# Side-chain chemistry at the interface of a minibinder and a STAS/SEC14 domain

A protein surface that mixes hydrocarbon with charge poses a double problem: a binder must cover the nonpolar side chains without depriving their polar neighbours of partners. The site considered here, on a STAS/SEC14 domain-containing protein from *Sphingomonas*, sets leucine, isoleucine and valine among threonines, glutamines and arginines. All structures and outcomes below are computed predictions and may not reflect real binding.

Target sequence: MHKLINHNQERIIEVQLTGLCSMEEFRIFTDELRAAIASFPPGDQQPATLYDFTDATIQTQEVVAAMKALAEHPAMIHRRVAMYTEGVLARRQALRISENRENMRVFKSRVEAIEWLKTV

Starting minibinder, 93 residues: MSERERAEELLRRAAALLDDYMEYPPEESEAEEARRNFRRTFGAAAEVVMDEEERRRFEERLERVLRGEKPDARELEELLAALIAAFRRRAGQ

The binder's first helix lies along target residues L20, T57, I58, T60 and Q61 and reaches Q93 and R96. The following loop and second helix meet target G87, V88, L89 and R92. Mutations always refer to the binder, and each mutant is compared with the parent sequence, the best design at that point.

## The first helix and its polar partners

The first mutation evaluated is D19A, and the resulting mutant is predicted to bind about as tightly as the parent sequence. Aspartate and alanine both merely graze target Q61, which suggests that the carboxylate contributes little here. The mutation is not retained.

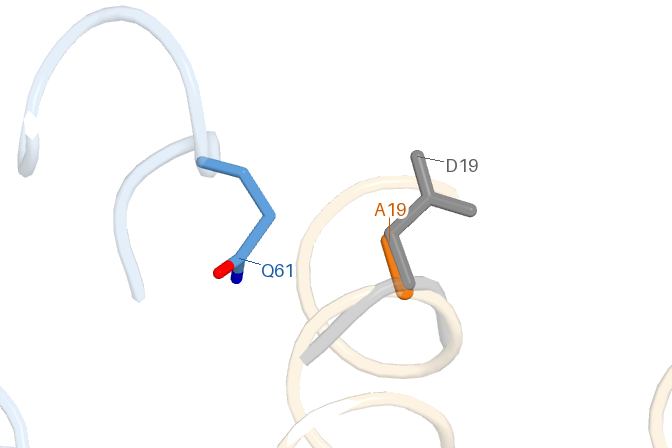
D19A beside target Q61, with the old side chain in gray, the new one in orange and target residues in blue. In every panel, a dashed line is a polar contact in that particular model; the description keeps to bonds found in a majority of the models.

The binder carrying D20E outperforms the parent sequence in predicted binding. Binder D20 rests against target I58, hydrogen-bonds to Q61 and Q93, and forms a salt bridge with R96. Glutamate preserves all of this and also lies against Q93, although binder N37 loses its close contact with target L89. The extra methylene probably lets the same charge settle more comfortably among its partners. D20E enters the parent sequence.

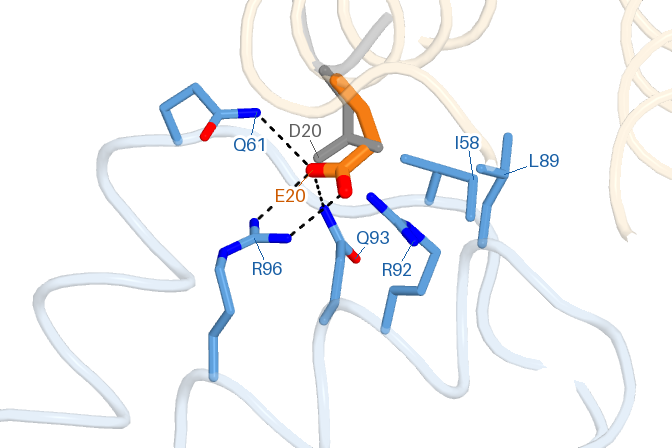
D20E with target I58, Q61, L89, R92, Q93 and R96.

## Contacts along both helices

For L17M, E30I and E33P together, predicted binding is far weaker. The mutant cannot be placed reliably on the target, so only the former contacts are known. Binder L17 covers target I58, E30 touches V88 and pairs with R92, and E33 lies over G87 and V88. Isoleucine cannot form the salt bridge, proline may distort the second helix, and methionine is more flexible than leucine. Any of these could contribute, and all are discarded.

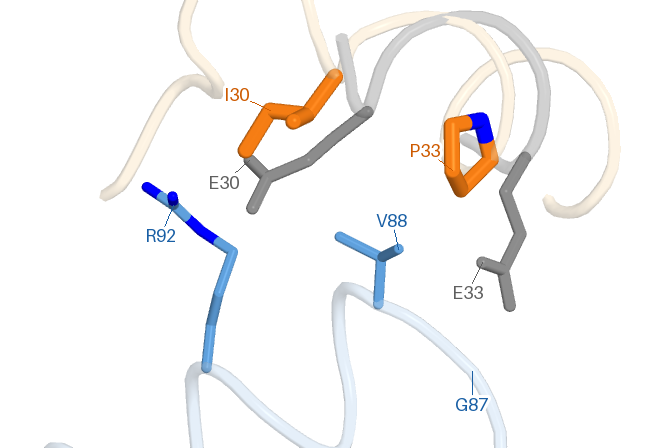
E33P and E30I, superposed on the earlier design's pose, with target G87, V88 and R92.

The R13Q, E23K and A73P mutant should bind more tightly than the parent sequence. Glutamine lies against target L20 and T57 as arginine does, lysine takes over the glutamate's contact with target Q61, and position 73, in the fourth helix, has no persistent target contact in either form. These unchanged contacts do not explain the gain or single out its source. All three mutations are carried forward.

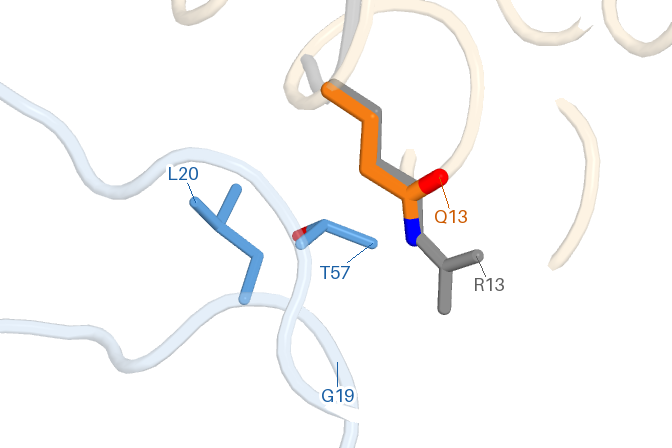
R13Q with target G19, L20 and T57.

## The rim and the supporting scaffold

With E9K and E27L, predicted binding deteriorates. Binder E9 brushes target L20, a contact that lysine does not maintain, while leucine at loop position 27 only skims target R92, as glutamate does. Losing a negative charge near that arginine may be costly, but the two effects cannot be separated. Neither mutation is kept.

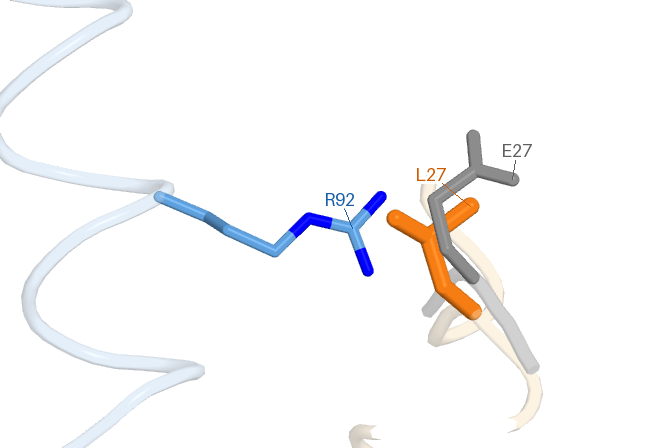
E27L beside target R92.

F87Y leaves the binder's modelled hold on the target essentially as it was. Neither aromatic ring at this fourth-helix position makes lasting contact with the target, so the added hydroxyl apparently has nothing to offer the interface. The parent sequence keeps phenylalanine.

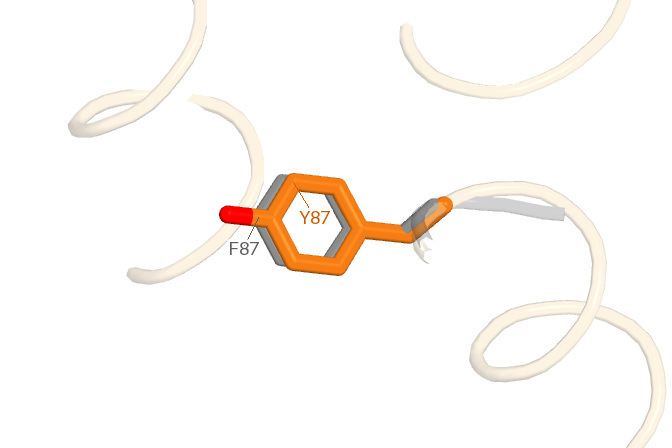
F87Y, with no target residue near enough to be drawn.

## The first helix, the loop and position 34

The next mutant combines Q13L, A16L and Y24L, and it is expected to be a much looser binder than the parent sequence. No dependable arrangement of the complex emerges. In the parent, Q13 meets target L20 and T57, A16 sits against target T60, and Y24 rests on target R96. Leucine may be too bulky in place of alanine, and it lacks both the amide of glutamine and the flat ring that suits an arginine neighbour. The set is rejected with the cause unresolved.

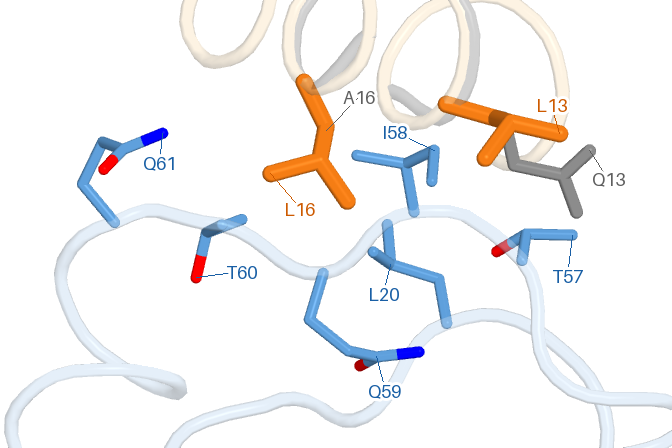
Q13L and A16L, superposed on the earlier design's pose, with target L20, T57, I58, Q59, T60 and Q61.

A binder bearing D19Y, E20H and A34R falls far short of the parent sequence in predicted binding. Its position on the target is uncertain. Histidine, being mostly neutral, is unlikely to replace the salt bridge from binder E20 to target R96. Tyrosine and arginine also add bulk where D19 and A34 lightly touch target Q61 and L89, respectively, so the loss cannot be assigned to position 20 alone. None is retained.

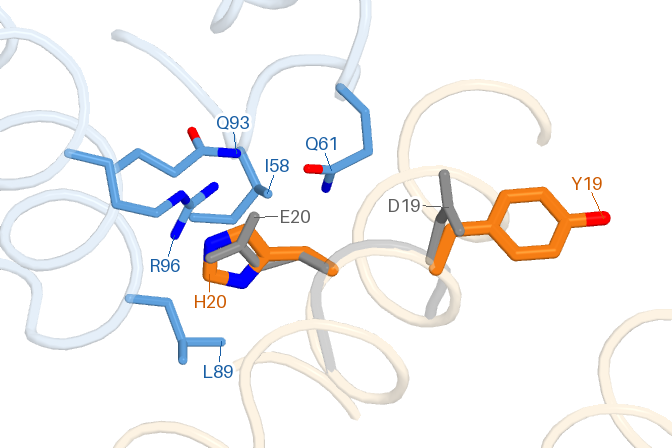
E20H and D19Y, superposed on the earlier design's pose, with target I58, Q61, L89, Q93 and R96.

For A34G alone, computed binding is weaker. Removing the methyl group ends the faint contact with target L89, and glycine also tends to destabilize helices. Either effect could account for the decline, and alanine stays.

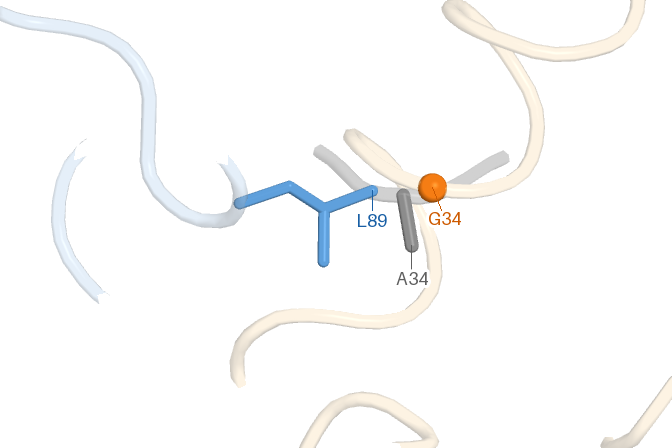
A34G beside target L89.

The A34V mutant should bind about as well as the parent sequence. Valine makes fuller contact with target L89 than alanine does, yet brings no evident advantage, perhaps because its branched side chain is less suited to a helix. Taken with the glycine result, this suggests that a methyl group is sufficient here, and A34 remains.

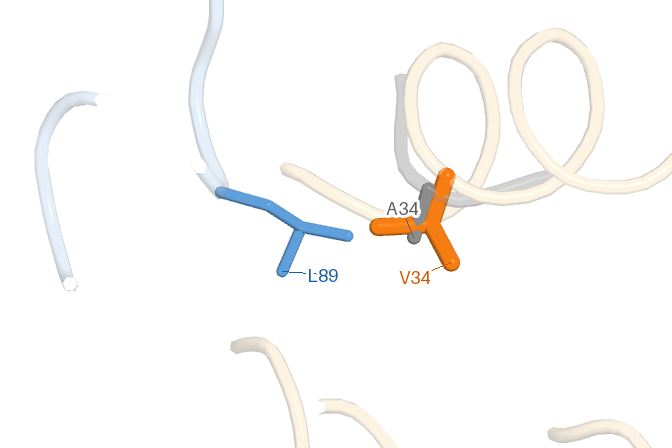
A34V beside target L89.

When D19N is combined with Y24R, predicted binding deteriorates sharply. The model finds no convincing placement for this mutant. Binder D19 is only marginally in contact with target Q61 and has already tolerated alanine, which makes Y24R the likelier cause: it puts a positive charge where the ring lies against target R96. This remains an inference, and both mutations are dropped.

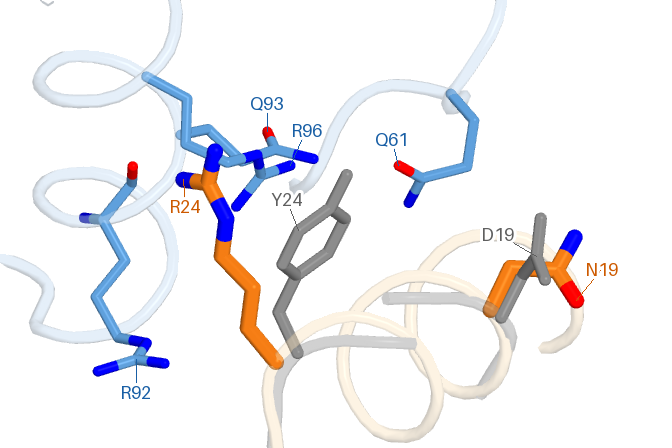
Y24R and D19N, superposed on the earlier design's pose, with target Q61, R92, Q93 and R96.

## The second helix and the arginine-facing positions

Together, A31R and N37T leave the predicted hold on the target tighter than that of the parent sequence. Position 31 has no sustained target contact before or after. Binder N37 grazes target I58 and L89, whereas threonine grazes only L89. The contacts offer no clear reason for the improvement, and neither mutation can be credited alone. Both join the parent sequence.

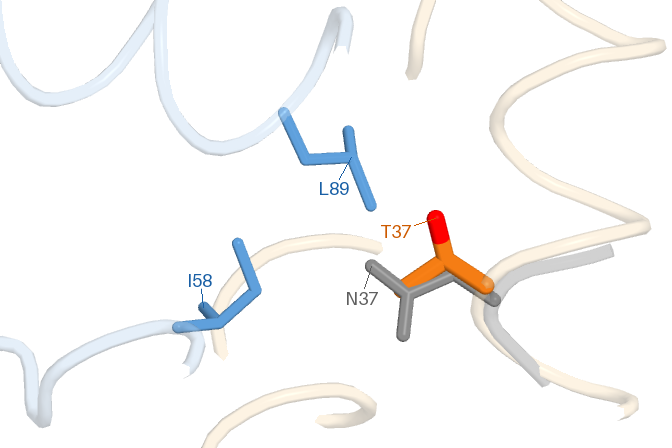
N37T with target I58 and L89.

Evaluated next are Q13E, D19A and E20S, which yield a far looser binder in the prediction. The complex has no well-defined geometry. Serine is uncharged and probably too short to reach target Q61, Q93 and R96 as binder E20 does, while Q13E brings a charge up against target L20 and T57. D19A, harmless by itself in the starting design, is the least likely cause. The parent sequence is unchanged.

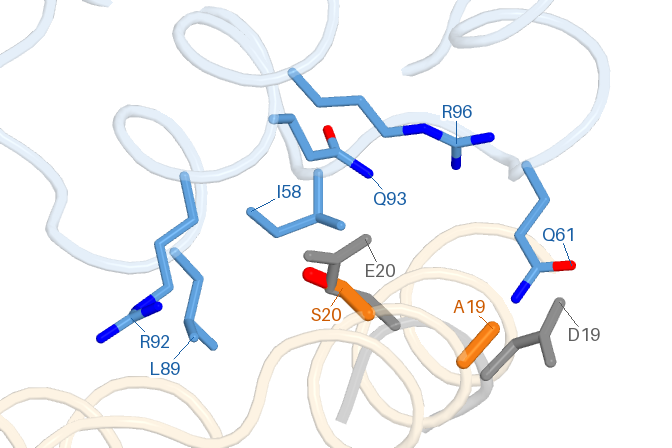
E20S and D19A with target I58, Q61, L89, R92, Q93 and R96.

The binder carrying E20Q, Y24E and E33H is predicted to underperform the parent sequence by a wide margin. It too lacks a trustworthy bound structure. Glutamine keeps the length of binder E20 but not the charge that pairs with target R96. Y24E removes the ring lying on that arginine, at a position whose backbone hydrogen-bonds to target R92, and E33H alters the side chain covering target G87 and V88. The result is consistent with a need for charge at position 20, without isolating it, and the mutant is set aside.

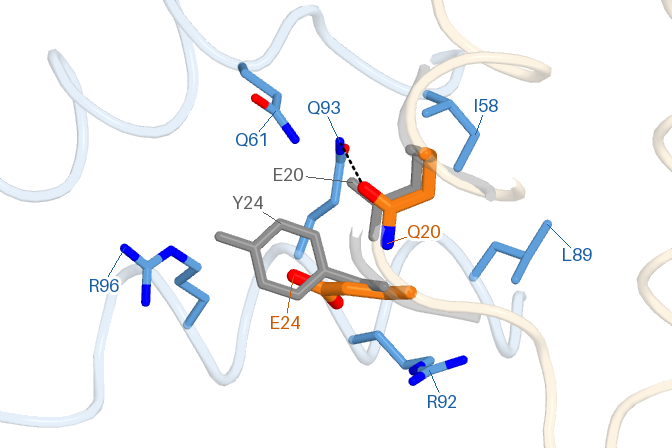
E20Q and Y24E with target I58, Q61, L89, R92, Q93 and R96.

For D19G, E20H and E30D, expected binding is much weaker. No credible docking is obtained. Histidine again displaces the carboxylate facing target R96, while aspartate at position 30 keeps its charge but may be too short to pair with target R92 and cover V88. Glycine, replacing a slight contact with target Q61, may also loosen the first helix. These mutations are not adopted.

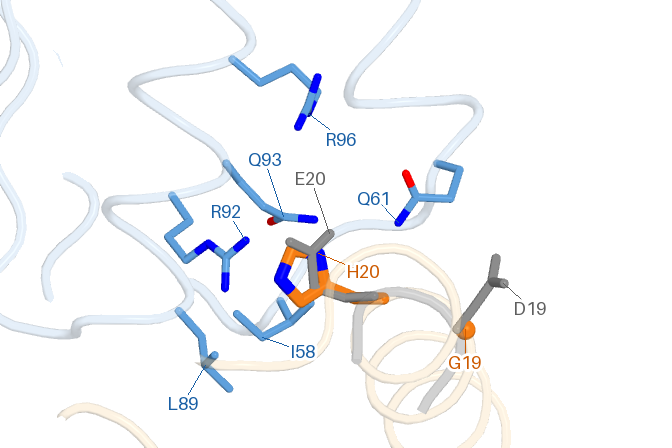
E20H and D19G with target I58, Q61, L89, R92, Q93 and R96.

The E33T mutant should bind less tightly than the parent sequence. Glutamate spans target G87 and V88, whereas the shorter threonine reaches only V88. Reduced coverage is a plausible cause, as is threonine's weaker preference for helices. E33 is retained.

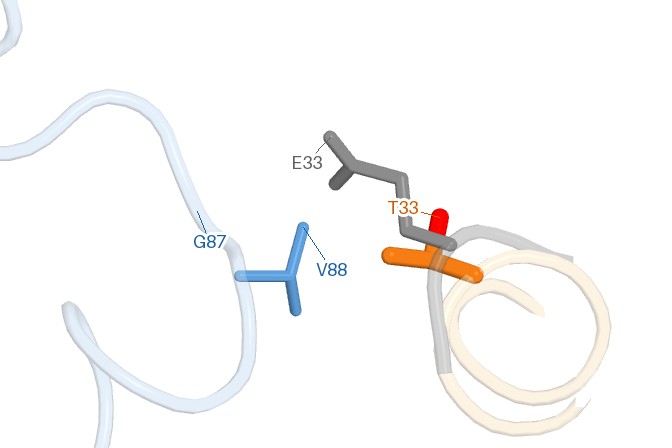
E33T with target G87 and V88.

## The interface as a whole

The best design carries R13Q, D20E, E23K, A31R, N37T and A73P. It is predicted to bind far better than the starting design, and its interface is modelled with confidence.

Final sequence: MSERERAEELLRQAAALLDEYMKYPPEESEREEARRTFRRTFGAAAEVVMDEEERRRFEERLERVLRGEKPDPRELEELLAALIAAFRRRAGQ

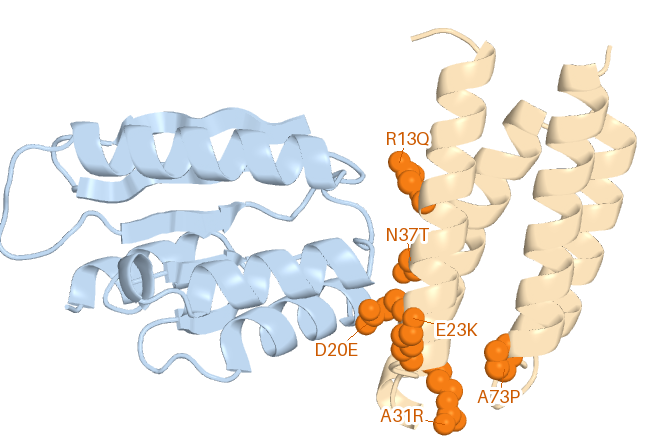
The final complex, with the target in pale blue, the binder in pale orange and side chains that differ from the start as orange spheres.

The predictions favor glutamate at binder position 20, where it has the reach and charge to engage target I58, Q61, Q93 and R96 together. They also favor long acidic side chains on the second helix, with E30 meeting target V88 and R92, and E33 covering G87 and V88. In the binder's loop, Y24 lays an aromatic ring on target R96, and the backbones of Y24 and P25 hydrogen-bond to target R92. Along the first helix, the favored design places Q13 against target L20 and T57, the small A16 against T60, the nonpolar L17 against I58, and K23 against Q61. Alanine or valine serves at position 34, beside target L89.

The predictions disfavor glycine at position 34 and threonine at position 33, each tested alone. Combinations that remove the carboxylate at position 20, the ring at position 24 or the glutamate at position 30 all fare very poorly, although the individual contributions are unresolved. The models therefore favor preserving the acidic and aromatic partners of the target's arginines, and suggest that added hydrophobic bulk is no dependable substitute for them.